User: The target is large ribosomal subunit protein uL22 from Rhodopseudomonas palustris.

Target sequence: MSKPKRERSLPDNEAKAVARMLRVSPQKLNLVAQLIRGRKASAALADLQFSRKRIAVDVKKCLESAIANAENNHDLDVDDLVVSQAFVGKGIVMKRFAPRGRGRSGRIFKPFAQLTIIVRQVEAEASA

Starting minibinder: PLIVEIIDLIDEMPDHEVEEANQRFERTMEEAEEAGGGPLSDDEMMRLFPRAILEVREEHAQQ

Structure prediction before any mutation:
Amino acid sequence: MSKPKRERSLPDNEAKAVARMLRVSPQKLNLVAQLIRGRKASAALADLQFSRKRIAVDVKKCLESAIANAENNHDLDVDDLVVSQAFVGKGIVMKRFAPRGRGRSGRIFKPFAQLTIIVRQVEAEASA
Amino acid sequence: PLIVEIIDLIDEMPDHEVEEANQRFERTMEEAEEAGGGPLSDDEMMRLFPRAILEVREEHAQQ
């Protein structure tokens, strides 16, 4: 019945947050996610708070969660975090191509967006 | 600064412009990789990605 397999945790210098069931267009969310990729998490967060758009609020909340996870669970320095990954998963996506089979695509149910943000601490190489 | 303006523009874009911007960005990434420069740095991404969005908006505004 149940088969809960989970991937291993990220490296100790990374933290992740996932925002599910977001009411914004997945394509729009993907564009915004790409804007913050590679930026310092603190700078991206500060910029996001200037926007009153729903999409910026959703991204900001997810980024805040990733930063909180890094600080609380991995004891990382918030000022050293960068957004190492930011990507969007679509909600339910039925196949659109059926090279064989009598199906056209089934009805796409609810195209909610899922945002994943991974932050990573960037630090100078420590001496061994 | 620029990222906030781009976010506001993205929120206002109709779906067909958003899809075009995503395709344009992906093409830009592919072209950079084919040119042999390897993956773009994060600074290069911040410069190129907003331009793709602005170009889509400008093209549609000229109609």

All structures and binding effects here are computed predictions, not experimental measurements.

The first mutant has binder edits D11->N, A21->I and M45->Y. On the target, D11 touches K28, K53 and I55, A21 meets L31, and M45 grazes Q34 and R37. How does it fare?

Reply: It underperforms the start in silico, so the start remains the incumbent. No reliable binding geometry emerges, and no single edit can be blamed.

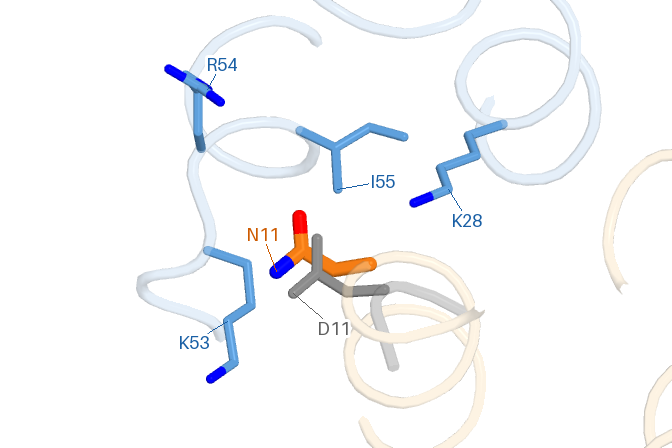
Binder edit D11->N near target K28, K53 and I55, with the old side chain gray, the new one orange and target residues blue. The close-ups each come from a single predicted structure, whose polar contacts are dashed; a bond that most other predictions lack is treated as absent in the text.

User: What about D11->N with I3->R and V18->W? I3 touches target L35, R39 and D47, and V18 touches target Q27, K28 and L31.

Reply: A far weaker binder is expected, with no dependable placement. Charge beside target L35 or bulk beside L31 may disrupt nonpolar packing.

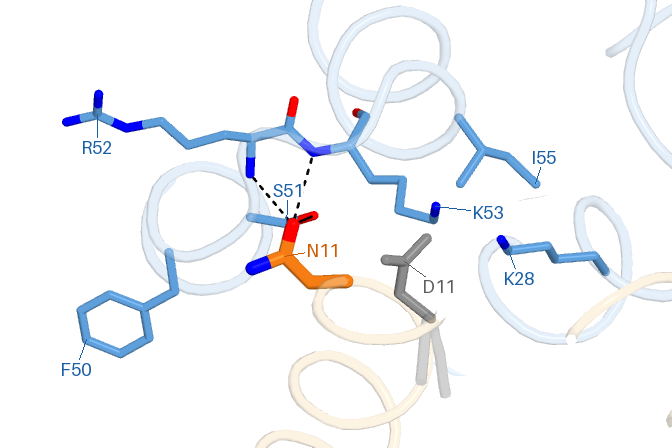
D11->N with target K28, K53 and I55.

User: Next are D8->Y and P50->Q. D8 hydrogen-bonds to target S51 and touches K53, while P50 rests on target L35.

Reply: This mutant roughly ties in silico and is not kept. Y8 retains only target K53, and Q50 has no stable partner. New hydrogen bonds elsewhere, to target S25 and K28, may offset the losses.

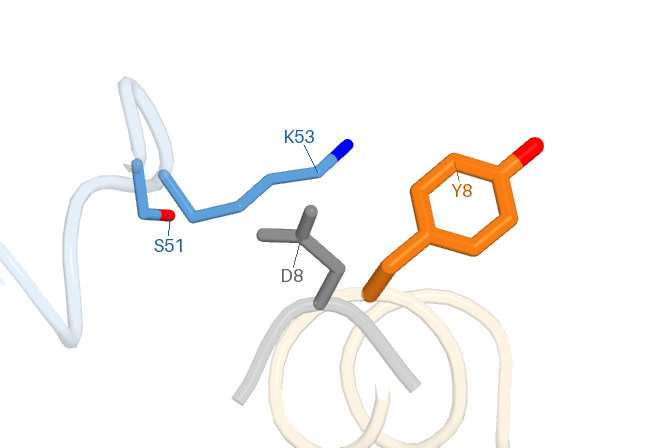
D8->Y with target S51 and K53.

User: And E19->Q with A21->L, in the second helix? E19 grazes target Q27, and A21 meets target L31.

Reply: Predicted binding is about unchanged, so the incumbent stays. Q19 settles against target Q27 and L21 keeps target L31, but contacts with target Q34 and G38 lapse, perhaps cancelling any gain.

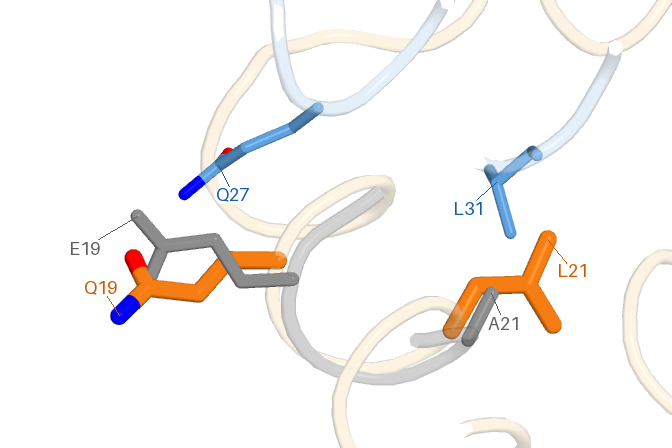
A21->L and E19->Q with target Q27 and L31.

User: How do I10->L and E12->R compare? I10 lies against target K28, L31 and V32, and E12 forms a salt bridge with target K53.

Reply: The pair underperforms in silico and cannot be placed reliably. Arginine may repel target K53, though leucine's different shape could also matter.

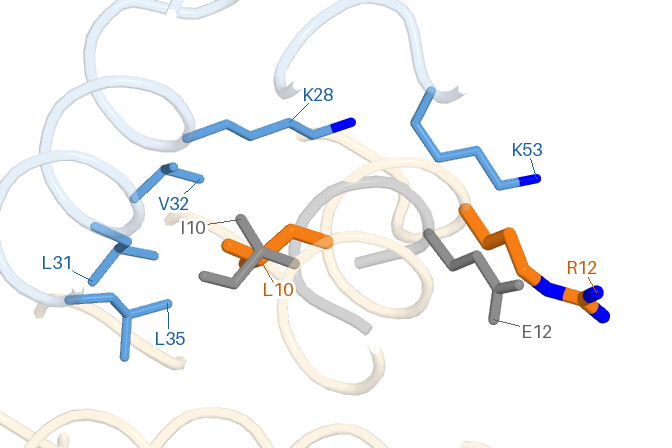
I10->L and E12->R with target K28, L31, V32 and K53.

User: Suppose I10->K replaces that same isoleucine, and E19->K the glutamate near target Q27.

Reply: This is expected to be a much weaker binder, of uncertain geometry. Lysine at binder position 10 probably suits neither the target's nonpolar L31 and V32 nor its positive K28.

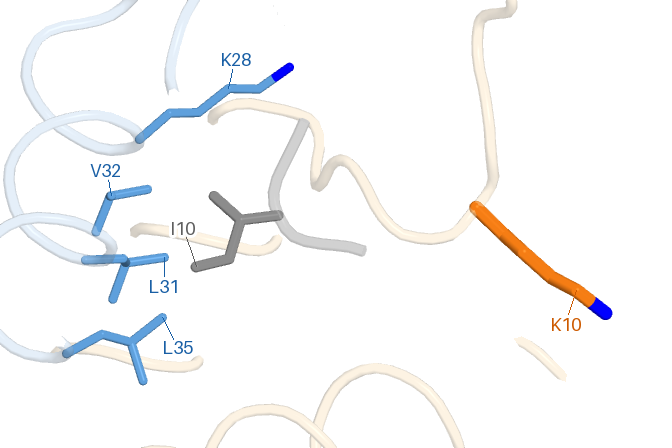
I10->K overlaid on the incumbent's pose, with target K28, L31 and V32.

User: What of N22->D with M45->Y? N22 hydrogen-bonds to the target's N30 and Q27 backbone and touches its L31. M45 skims target Q34 and R37.

Reply: The mutant underperforms in silico, with no trustworthy complex. Aspartate's side chain cannot donate hydrogen bonds as asparagine's does, which may contribute, but the tyrosine is also suspect.

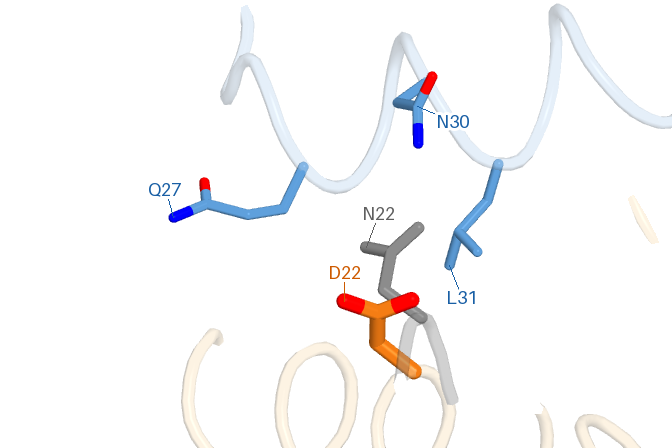
N22->D with target Q27, N30 and L31.

User: Consider P1->Y and F49->A. P1 touches target D47, and F49, in the third helix, covers target L31, Q34 and L35.

Reply: This outperforms the start in silico and becomes the incumbent. Y1 has no stable contact, and A49 keeps target Q34 and L35. Binder I53 now reaches target L31 and L35, and binder M46 reaches target G38. Removing the ring may let the helix settle differently, though neither edit is isolated.

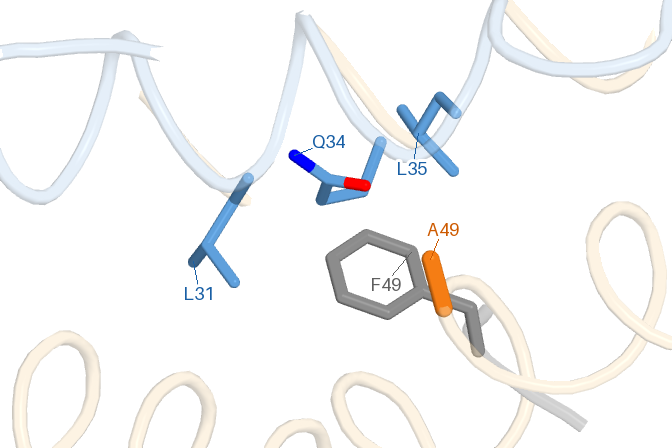
F49->A with target L31, Q34 and L35.

User: On that background, what do I3->V and D11->Y do? I3 touches target R39 and D47. D11 has a backbone hydrogen bond with target K28 and a salt bridge with target K53.

Reply: They are expected to give a far weaker binder. V3 loses target R39, while Y11 keeps the backbone bond and touches target K53 and I55. The missing salt bridge and reduced packing at position 3 are plausible causes.

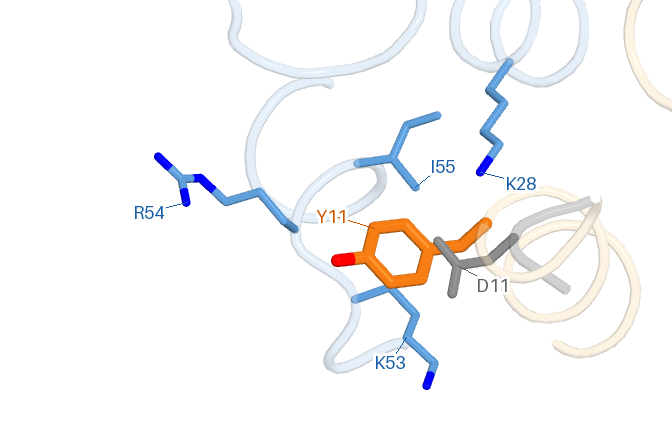
D11->Y with target K28, K53 and I55.

User: And N22->R with P50->L? N22 still bonds to target Q27 and N30, and P50 touches target L35.

Reply: A stronger binder is expected, and both edits carry forward. R22 lies along target N30 and L31 without the old hydrogen bonds, and L50 has no lasting contact. Binder D15 gains target S25 and Q27, so the benefit may be indirect.

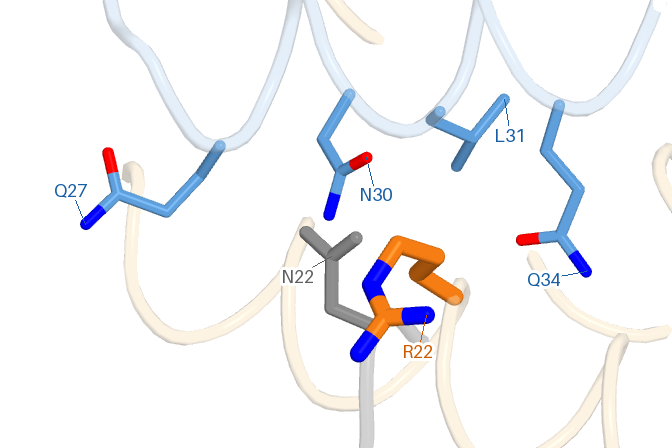
N22->R with target Q27, N30, L31 and Q34.

User: Next come I6->M and M13->Y. I6 touches target L35, and loop residue M13 has a backbone hydrogen bond with target K28.

Reply: In silico, this underperforms the incumbent by a wide margin. Both new residues keep those interactions, and changes elsewhere are mixed, so the contacts don't explain the drop.

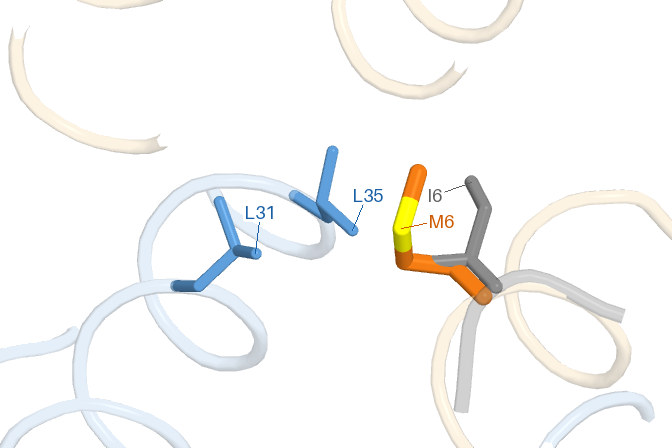
I6->M with target L31 and L35.

User: What about Y1->D and I7->N? Y1 now touches target D47 and F50, and I7 sits against target V32, K53 and A56.

Reply: The prediction is a much weaker binder with no reliable orientation. Polar asparagine probably fits poorly against the target's nonpolar V32 and A56, and aspartate may repel its D47.

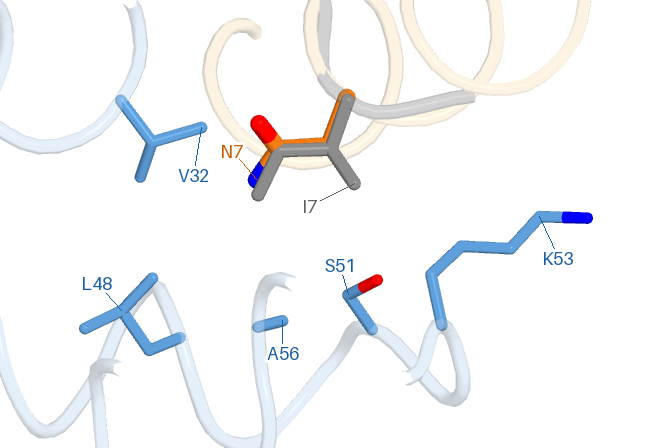
I7->N overlaid on the incumbent's pose, with target V32, K53 and A56.

User: How about I10->V with D15->L? I10 touches target K28, L31 and I55. D15 hydrogen-bonds to the target's S25, touches its Q27 and forms a salt bridge with its K28.

Reply: This mutant underperforms in silico. V10 loses target I55, and L15 touches target S25 and K28 without polar bonds. Losing those, plus binder M13's backbone bond, likely hurts.

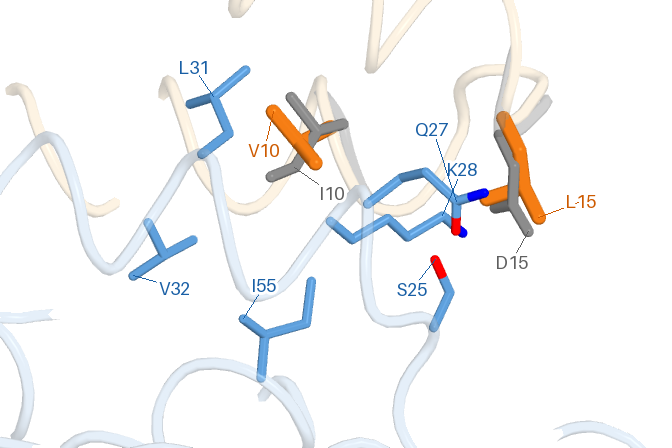
I10->V and D15->L with target S25, K28, L31 and I55.

User: Now Y1->P, I3->F and D43->E. Y1 touches target D47 and F50, I3 touches target L35 and D47, and D43 has no regular partner.

Reply: The trio outperforms the incumbent in silico and replaces it. F3 keeps target L35 and D47 and adds I36 and L48, while P1 and E43 make no stable contact. The ring plausibly fills this patch better, but its effect is not isolated.

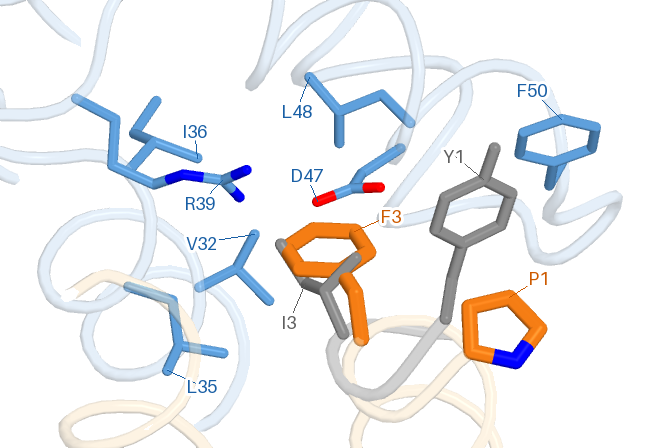
I3->F and Y1->P with target L35, I36, D47, L48 and F50.

User: What if V4->A accompanies D15->L? V4 touches target F50, and D15 still engages target S25, Q27 and K28.

Reply: The result is expected to be a weaker binder. A4 still reaches target F50, but L15 again gives up the hydrogen bond and salt bridge, suggesting that the carboxylate matters.

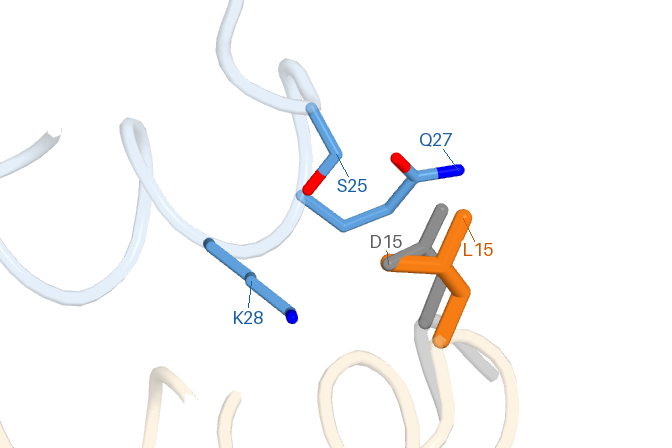
D15->L with target S25, Q27 and K28.

User: And I10->W with D15->Y? I10 touches target K28 and L31, and D15 has those same partners.

Reply: It underperforms heavily in silico. W10 keeps both contacts and hydrogen-bonds to the target's K28 backbone, but Y15 merely rests on target S25 and K28. Binder V18 and R22 lose target L31, so crowding may compound the lost salt bridge.

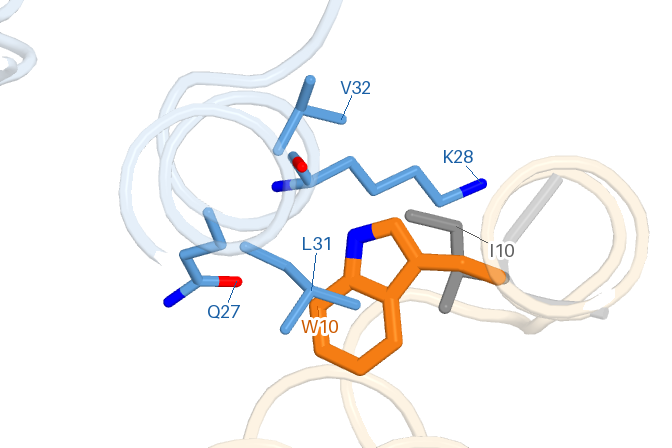
I10->W with target K28, L31 and V32.

User: How does D15->Y fare with F3->K? D15 bonds to target S25 and K28, and F3 covers target L35, I36, D47 and L48.

Reply: A far weaker binder is predicted, and its placement is uncertain. The pair probably sacrifices both nonpolar packing and a polar anchor.

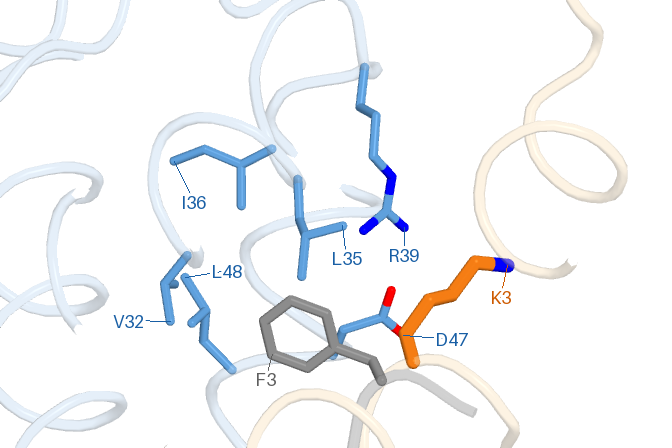
F3->K with target L35, I36, D47 and L48.

User: What about E26->S and I53->L? E26 grazes target Q34, and I53 currently has no stable contact.

Reply: This mutant outperforms the incumbent in silico and is kept. S26 hydrogen-bonds to target Q34, L53 meets target L31, and binder I10 gains a backbone bond with target K28. Either edit may help, apparently outweighing some packing lost elsewhere.

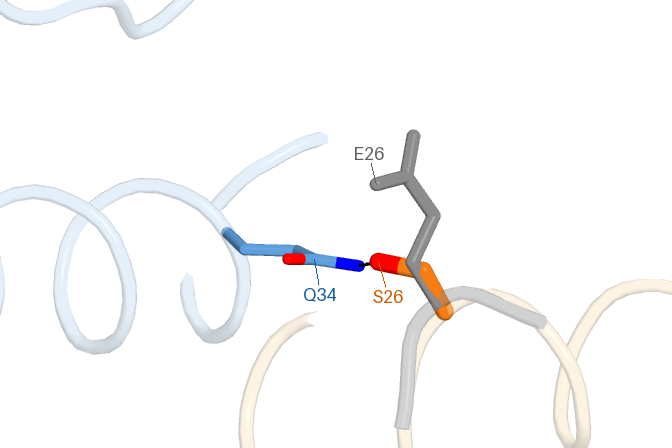
E26->S with target Q34.

User: Which design is best overall, and what does this target want?

Reply: The best is this incumbent: PLFVEIIDLIDEMPDHEVEEARQRFSRTMEEAEEAGGGPLSDEEMMRLALRALLEVREEHAQQ

It carries I3->F, N22->R, E26->S, D43->E, F49->A, P50->L and I53->L, and is expected to be a far stronger binder than the start.

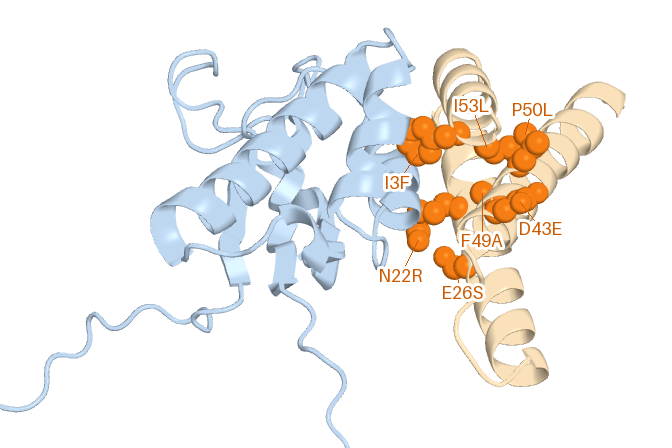
The final complex, with the target pale blue, the binder pale orange and side chains that differ from the start as orange spheres.

The predictions favor nonpolar cover for target L31, V32, L35 and L48, supplied by binder F3, I7, I10, V18, F25, M45 and L53. Size appears to matter, with phenylalanine favored at 3, isoleucine at 10 and alanine at 49. Around this core, they favor binder aspartates at 11, 15 and 42, facing target K53, K28 and R39 respectively, and hydrogen bonds from binder R22 and S26 to target Q34.

They disfavor mutants that put charged or polar side chains at binder positions 3, 7 or 10, place tryptophan at 10 or 18, or remove the acid at 11 or 15. Because every mutant combines edits, each preference remains an inference.